# Fitting a nanobody to a DUF2528 protein

The surface this nanobody comes to cover is a patch of helices and loops on a DUF2528 family protein from Massilia. All structures are computed, and each change is judged by how a model rates the interface, not by experiment.

Target sequence: MKRYVLTYDFMGNEVVVDIDHCICTDALLHEINNFWSEADFRLSQADDNVLHAVLKMLCCRVLHSSVADWNAMHEFKVKGVEGWPLLDGSAGITLVSVDDWEFDEEEVSIKEQAA

Starting nanobody: QVQLVESGGGLVQAGGSLRLSCAASGRTISTYAMGWFRQAQGKEREFVATINWSGGSTYYTNSVKGRFTISRDDATNTVYLQMNSLKPEDTAIYYCAAPKPFSLRPVDDPDGYAYWGQGTQVTVSS

Here is the predicted structure of the unmutated complex.
């Protein structure tokens, strides 16, 4: 079991997962990566490391879910998300934590344009 | 290979209760999520409830929340569906299902399930 802390650098948001590499094999990681299009691009951006390709994609998908659904933990660990195994440890991947989103109204800019 | 056999169905009056059982054989279910689906005459099979491999998480379709309870007993390799406050709309054949290993589908998607029982009829009269 290894713990990975995934950080979306622009926002500083963290996602923490535990991986049991005895269960979460490279074969499973390739199935996850190949579920959606552009698998080869994701691999090349991760220097052909399929674990890193999957973890980078996971971080983005979990953070997106935490905005859209308010409870990414429930979505990924209980309901299941298309393209992902349940992240409850049964497939060797456990979603441990997801940082909350913070939106600051002071960071909003407004520009009017003619329609 | 997993064989699933449902039991406990029957005829019951509205407001009544039934407990369905799903006996699994061929493999232990202790490492799998398990689900219940149902199919009314002339309709597609629909999701009812799921329980994760450890029994710590359950999920229900909205129309049965608060009335149905899914549970598991790994020592007897059995999954249960306790159905309370039954309505005529609950009339259907109820199926127990087990997923593919490492399914990449949500738990309410029947395409993620590889093993199905023969079903047990539940009929709720008004």
């Amino acid at each position: 079991m290894k713990r990975y802390v995934l950080t979306y650098d622009f926002m500083g948001n963290e996602v923490v997962v535990d991986i049991d590499h005895c269960i979460c094999t490279d074969a499973l990681l390739h199935e996850i990566n190949n579920f959606w299009s552009e698998a080869d691009f994701r691999l090349s951006q991760a220097d052909d490391n399929v674990l890193h390709a999957v973890l980078k994609m996971l971080c983005c998908r979990v953070l997106h879910s935490s905005v859209a659904d308010w409870n990414a933990m429930h979505e990924f660990k209980v309901k299941g998300v298309e393209g992902w195994p349940l992240l409850d440890g049964s497939a060797g991947i456990t979603l441990v934590s997801v940082d909350d989103w913070e939106f600051d109204e002071e960071e909003v800019s407004i520009k009017e344009q003619a329609a | 290979q997993v064989q699933l056999v449902e039991s406990g169905g029957g005829l019951v009056q509205a407001g009544g209760s039934l407990r369905l059982s799903c006996a699994a054989s061929g493999r232990t279910i202790s490492t799998y999520a398990m689900g219940w689906f149902r199919q009314a005459q002339g309709k597609e099979r629909e999701f009812v409830a799921t329980i994760n491999w450890s029994g710590g998480s359950t999920y229900y379709t909205n129309s049965v929340k608060g009335r149905f309870t899914i549970s598991r007993d790994d020592a007897t390799n059995t999954v249960y569906l306790q159905m309370n406050s039954l309505k005529p709309e609950d009339t259907a054949i109820y199926y127990c299902a087990a997923p593919k290993p490492f399914s990449l589908r949500p738990v309410d998607d029947p395409d993620g399930y590889a093993y199905w029982g023969q079903g047990t009829q539940v009929t709720v009269s008004s």

Numbering runs sequentially along each chain, without an antibody scheme. Changes are always to the binder, mostly in its binding loops (CDRs), and each round is compared with the reference, the best design so far. The first reference is the starting nanobody, which the model cannot place reliably.

## Round 1

What do Phe102→Tyr and Val107→Gln, which make CDR3 more polar, achieve?

Result: Predicted affinity falls. Neither design docks convincingly, so contacts cannot say why.

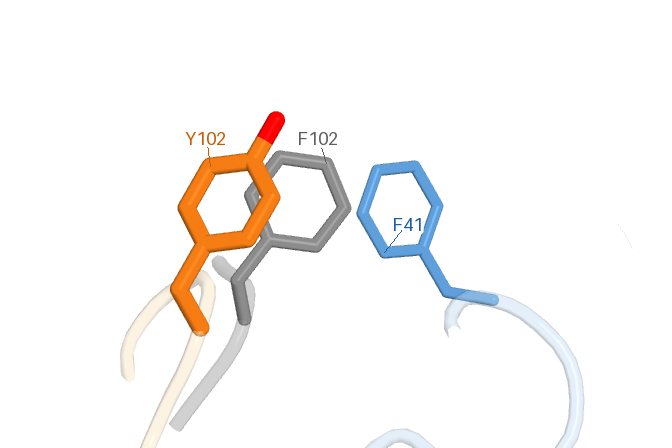
Phe102→Tyr near target Phe41, with the old binder overlaid on the new pose (old side chain gray, new orange, target blue). Throughout, dashed lines are the polar contacts of just the one model drawn; the description keeps to bonds found in a majority of the models.

## Round 2

How do Leu104→Lys and Pro106→Ala in CDR3 fare?

Result: The pair is expected to hurt. It adds charge and flexibility, but the binder's placement stays too uncertain to interpret.

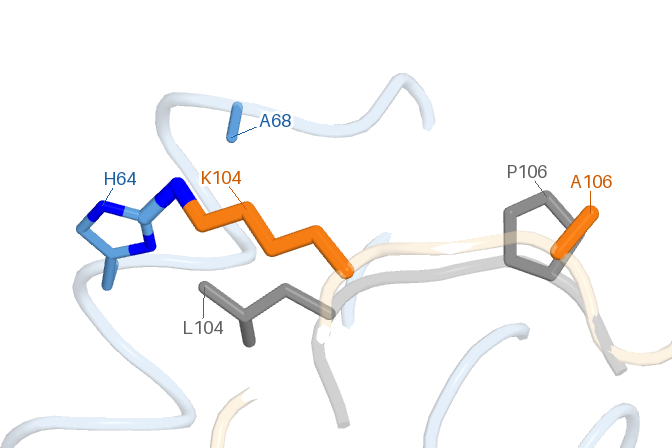
Leu104→Lys and Pro106→Ala near target His64 and Ala68, with the old binder overlaid on the new pose.

## Round 3

What if Ser57→Phe in CDR2 joins Phe102→Tyr and Val107→Gln?

Result: The trio is predicted to be advantageous and becomes the reference. A defined pose appears, with Phe57 against target Val78. Binder Tyr102 rests on Leu28 and Ala91 and hydrogen-bonds to Glu31, while Gln107 lies against Lys79 and Leu86, pairing backbones with Lys79. Only Phe57 distinguishes this from round 1, so its ring plausibly helps settle the pose here.

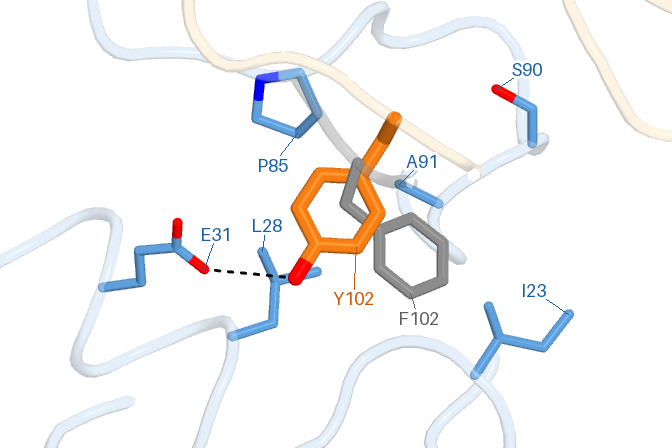
Phe102→Tyr among target Leu28, Glu31 and Ala91.

## Round 4

What follows from Lys100→Gly and Ala114→Asp, which make CDR3 more negative?

Result: They are computed to be unfavorable. Neither position touches the target steadily before or after, yet binder Tyr102 loses contact with Ala91, suggesting an indirect effect.

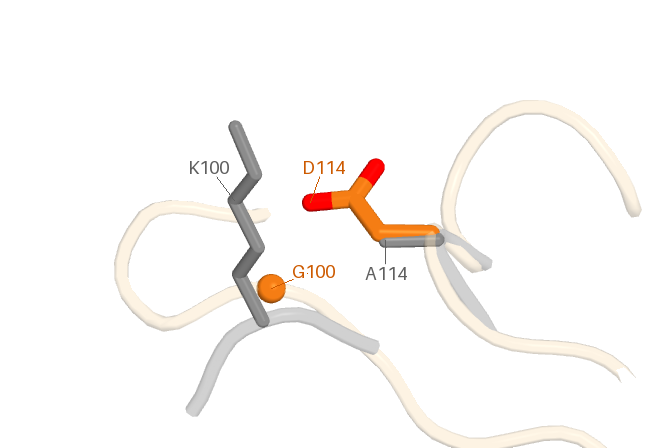
Lys100→Gly and Ala114→Asp, with no target residue close enough to draw.

## Round 5

How do Thr31→Ile in CDR1, Phe57→Leu and Tyr102→Gln work together?

Result: Predicted affinity falls sharply, and the pose becomes unreliable. Binder Thr31 only grazes target Ser90 in the reference, so losing the rings that cover Val78, Leu28 and Ala91 seems the likelier cause.

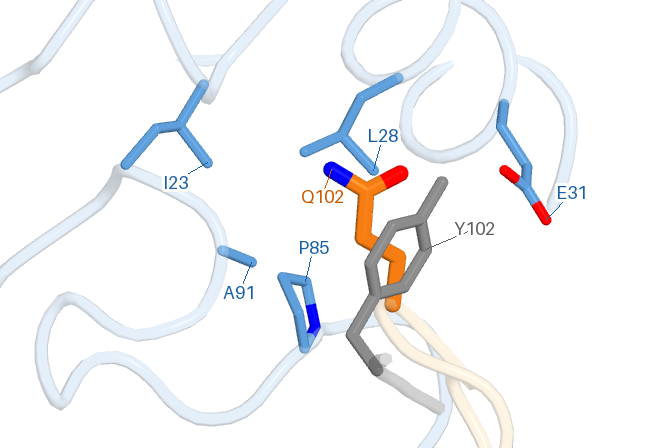
Tyr102→Gln near target Leu28, Glu31 and Ala91, overlaid on the reference pose.

## Round 6

What about Tyr102→Arg with Ala114→Asn?

Result: This is predicted to be very damaging, leaving no dependable pose. Binder Ala114 has no lasting contact to lose. Arginine might seem suited to target Glu31, but it probably replaces a ring poorly against Leu28 and Ala91.

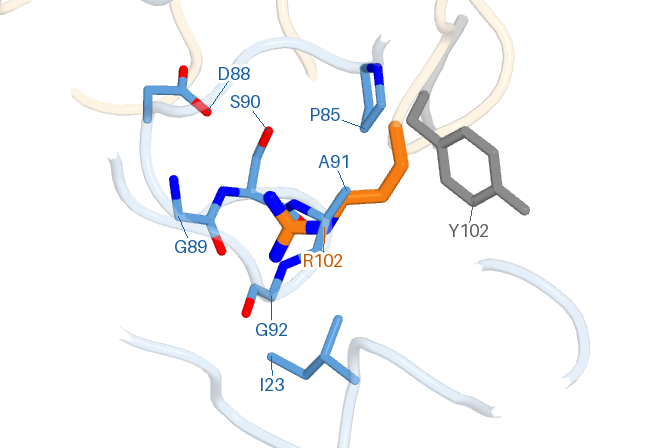
Tyr102→Arg near target Ile23, Pro85 and Ala91, overlaid on the reference pose.

## Round 7

What happens with Tyr59→Asp in CDR2 and Arg105→Lys and Pro106→Glu in CDR3?

Result: The set is expected to hurt badly, and docking becomes uncertain. In the reference, Tyr59 covers target Val78 and Lys79, Arg105 forms a salt bridge with Glu82, and Pro106 lies along Gly80 to Glu82. An acid beside Glu82 may be repelled, though any of the changes could contribute.

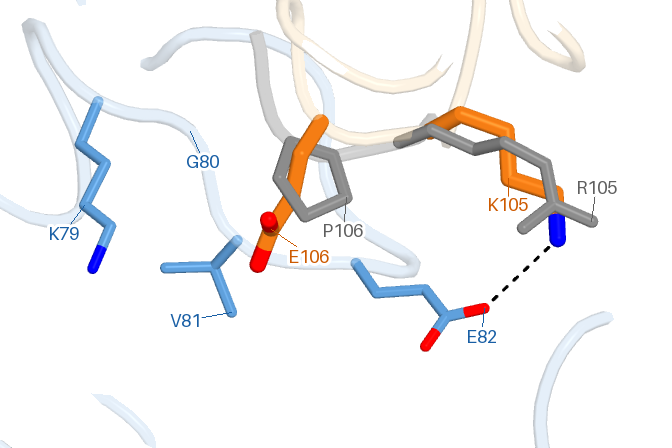
Pro106→Glu and Arg105→Lys beside target Lys79 to Glu82.

## Round 8

How does the binder respond to Asn52→Ser in CDR2, Tyr102→Gly and Gln107→Val?

Result: Predicted affinity drops steeply, with no trustworthy pose. Asn52 only brushes target Asp88 beforehand, whereas Tyr102 and Gln107 sit firmly in the interface. Glycine has no side chain to cover Leu28, which may matter most.

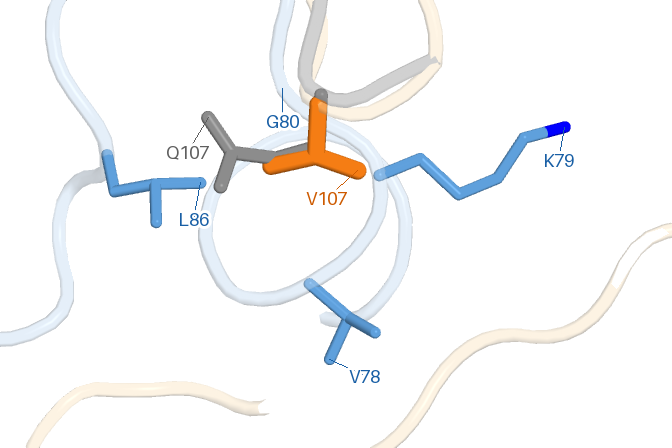
Gln107→Val near target Lys79 and Leu86, overlaid on the reference pose.

## Round 9

What do Ala33→Thr in CDR1, Tyr102→Phe and Leu104→Phe bring?

Result: They are computed to be unfavorable. Binder position 33 still just grazes Leu86. Phe104 keeps leucine's contacts with target Glu31, Ile32, Phe35 and Gly83 to Pro85, and adds Leu28. However, Phe102 lacks the hydroxyl that bonds to Glu31 and leaves Ala91, while binder Pro106 leaves Val81. These losses may outweigh the gain.

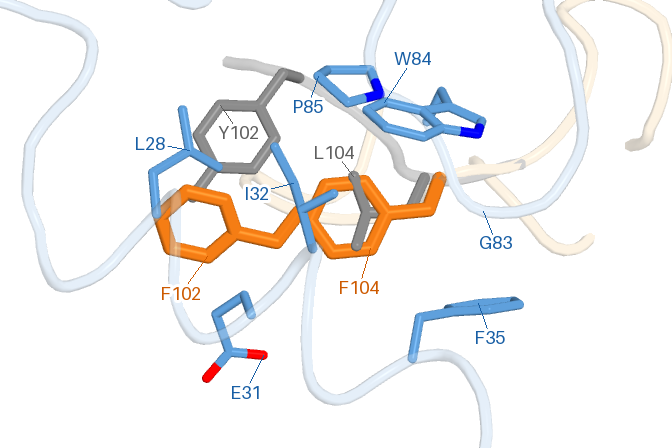
Leu104→Phe and Tyr102→Phe by target Leu28, Glu31, Phe35 and Trp84.

## Round 10

What comes of Pro99→Lys and Lys100→Gly, early in CDR3?

Result: Predicted affinity rises greatly, giving a new reference. Neither position has steady target contact before or after, but other binder residues adjust. Phe57 reaches Asp88, Pro101 meets Ser90, and Tyr102 trades its hydrogen bond to Glu31 for one to the Ile23 backbone. Removing a proline and adding a glycine may let the loop seat better.

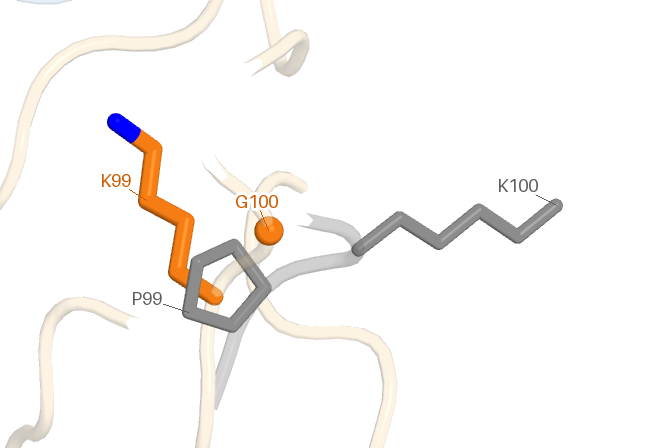
Pro99→Lys and Lys100→Gly, with no target residue close enough to draw.

## Round 11

Where do Phe57→Ser, Ser103→His and Arg105→Lys lead?

Result: They are predicted to be highly damaging, and the model no longer places the binder reliably. Phe57 gives up its packing on target Lys77, Val78 and Asp88. Histidine may crowd Trp84 and Pro85, which Ser103 only skims, and lysine may not reproduce arginine's bridge to Glu82.

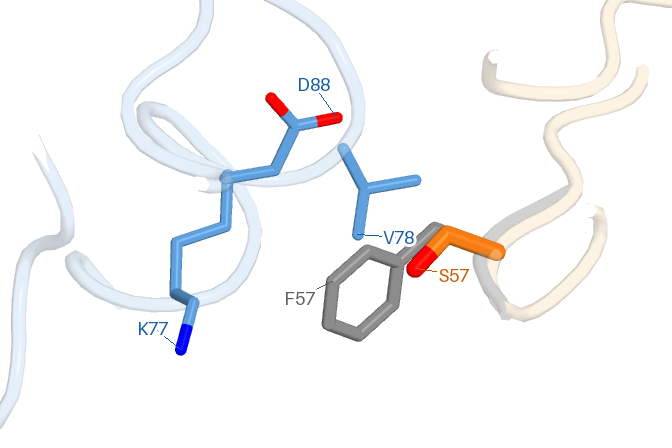
Phe57→Ser near target Lys77, Val78 and Asp88.

## Round 12

And Phe57→Ser paired with Ala114→Asp?

Result: This is expected to help, and it becomes the reference. Ser57 keeps only target Val78, and position 114 still lacks steady contact, so contacts do not explain the gain. The ring now appears dispensable, which points to His103 or Lys105 as the trouble in round 11.

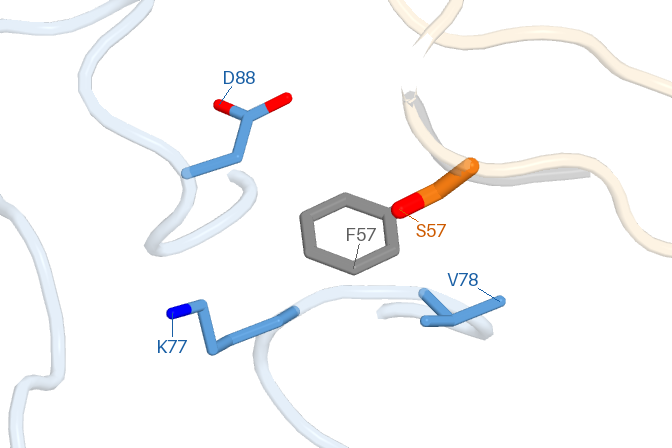
Phe57→Ser beside target Lys77, Val78 and Asp88.

## Round 13

What is the effect of Trp53→His in CDR2 with Arg105→Val?

Result: It is computed to be strongly unfavorable. His53 retains Ser90 packing and a hydrogen bond to target Asp88, but loses tryptophan's bond to that residue's backbone. Uncharged Val105 gives up the Glu82 bridge and merely brushes Trp84. Either loss could matter.

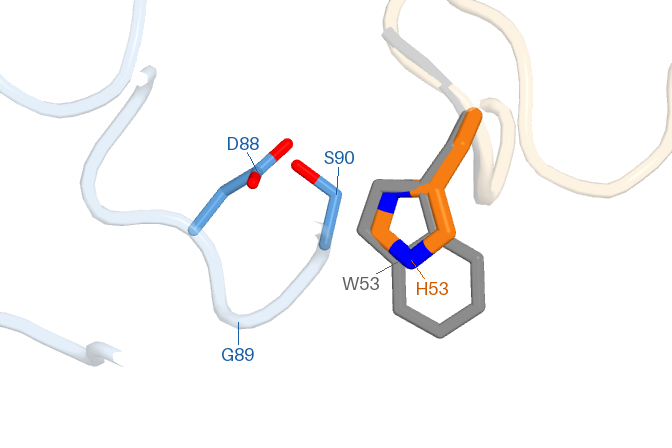
Trp53→His by target Asp88, Gly89 and Ser90.

## Round 14

How do Pro101→Ile and Asp108→Asn in CDR3 turn out?

Result: Predicted affinity falls a long way. Proline's packing on target Ser90 dwindles to light contact with Ser90 and Ala91, while binder position 108 still skims Lys79. Lost loop rigidity or weaker attraction to that lysine may explain what these small contact shifts cannot.

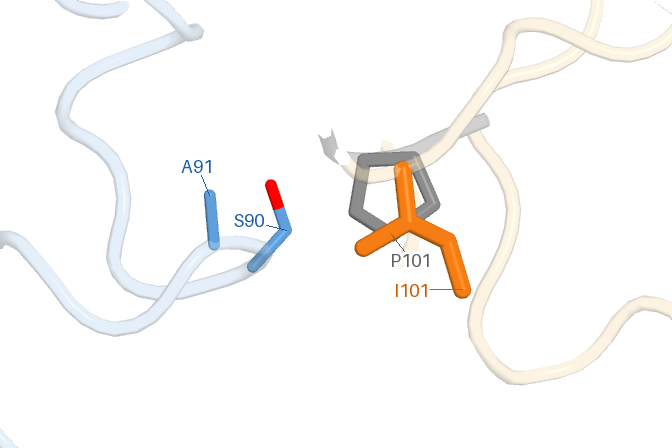
Pro101→Ile beside target Ser90 and Ala91.

## Round 15

What about Pro101→Val with Arg105→Gly?

Result: The pair is expected to hurt considerably. Val101 still rests on target Ser90. Gly105 gains a backbone hydrogen bond with Trp84, but the Glu82 bridge goes, as does binder Leu104's backbone bond with Gly83. The loop seems to shift without its charged anchor.

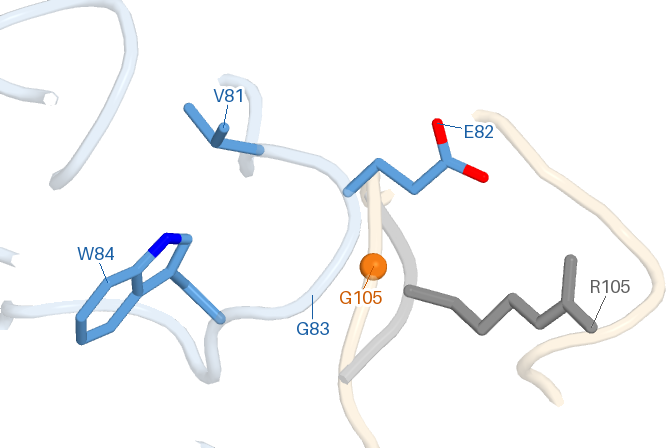
Arg105→Gly along target Val81 to Trp84.

## Round 16

How do Lys99→Leu, Arg105→Gly and Gln107→Val combine?

Result: They are predicted to be severely damaging. Leu99 gains only a glancing contact with target Leu86, and Val107 preserves glutamine's contacts. Gly105 again exchanges the Glu82 bridge for a Trp84 backbone bond, making it the leading suspect.

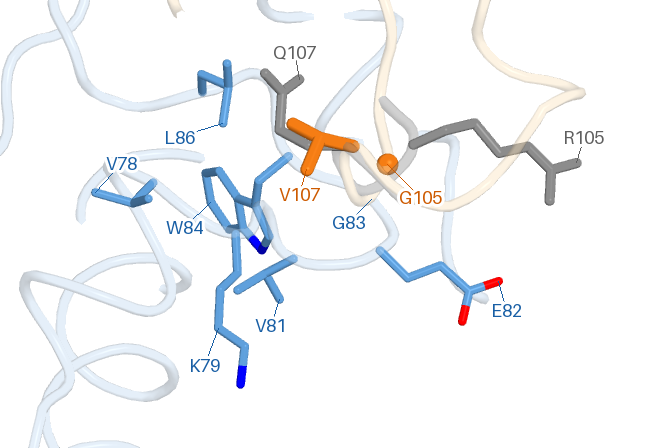
Gln107→Val and Arg105→Gly near target Lys79, Glu82, Trp84 and Leu86.

## Round 17

What do Ser103→Tyr and Leu104→Ala do in CDR3?

Result: Predicted affinity plunges, and the pose is no longer credible. Alanine is probably too small for leucine's place among target Ile32, Phe35 and Trp84, while tyrosine may be too bulky where serine skims Trp84 and Pro85.

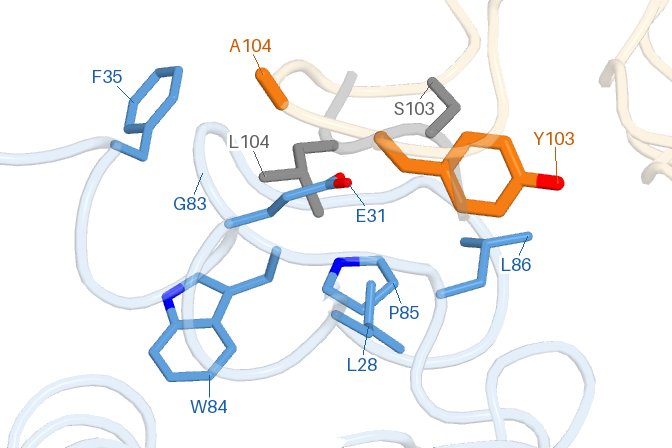
Leu104→Ala and Ser103→Tyr near target Phe35, Trp84 and Pro85.

## Round 18

How do Asn52→Ser, Tyr102→Gly and Gln107→Val fare on the current reference?

Result: They are computed to be unfavorable, though the pose survives this time. Ser52 loses the hydrogen bond Asn52 now makes to target Asp88. Gly102 forfeits the Ile23 bond and tyrosine's packing, only grazing Leu28 and Glu31. Val107 keeps its contacts. Binder Trp53 reaches Gly89 and Pro101 reaches Ala91, apparently without compensating.

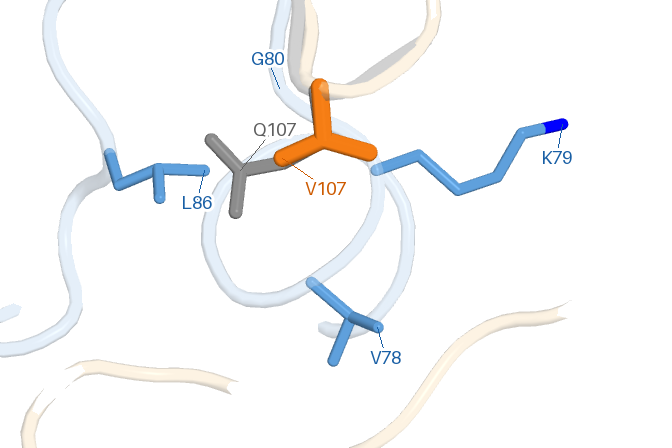
Gln107→Val beside target Lys79 and Leu86.

## What this target wants

The best design comes from round 12, with predicted affinity far above the start and a confidently modelled interface. It carries Pro99→Lys, Lys100→Gly, Phe102→Tyr, Val107→Gln and Ala114→Asp.

Final nanobody: QVQLVESGGGLVQAGGSLRLSCAASGRTISTYAMGWFRQAQGKEREFVATINWSGGSTYYTNSVKGRFTISRDDATNTVYLQMNSLKPEDTAIYYCAAKGPYSLRPQDDPDGYDYWGQGTQVTVSS

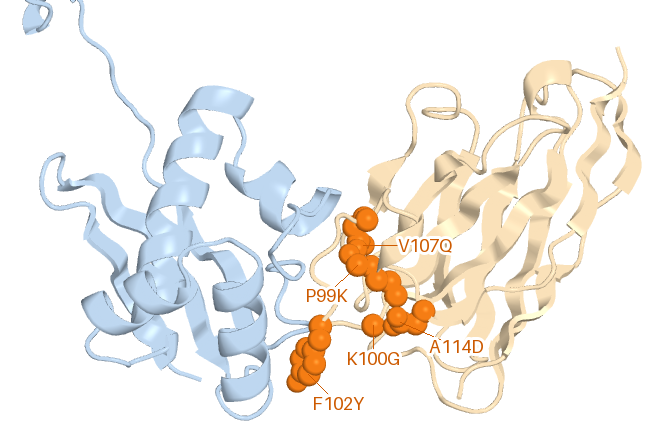
The final complex, with the target pale blue, the binder pale orange and side chains differing from the start as orange spheres.

The predictions favor a CDR3 with Tyr102 against target Ile23, Leu28 and Ala91, its hydroxyl available for bonding; hydrophobic Leu104 among Ile32, Phe35 and Trp84; and Arg105 bridging to Glu82. Prolines at 101 and 106 rest on the target's loops. Gln107 pairs backbones with Lys79, a bond valine can also make. In CDR2, Asn52 and Trp53 hydrogen-bond to Asp88, Tyr59 covers Lys79, and serine suffices at 57 in the final setting.

Residues without steady contact matter too: Lys99 with Gly100 brings a large predicted gain, while Gly100 and Asp114 succeed only in the later background. The predictions argue against losing the ring at 102, shrinking 104, enlarging 103 or replacing Arg105, even with lysine. Because every round combines changes, these individual preferences remain inferences.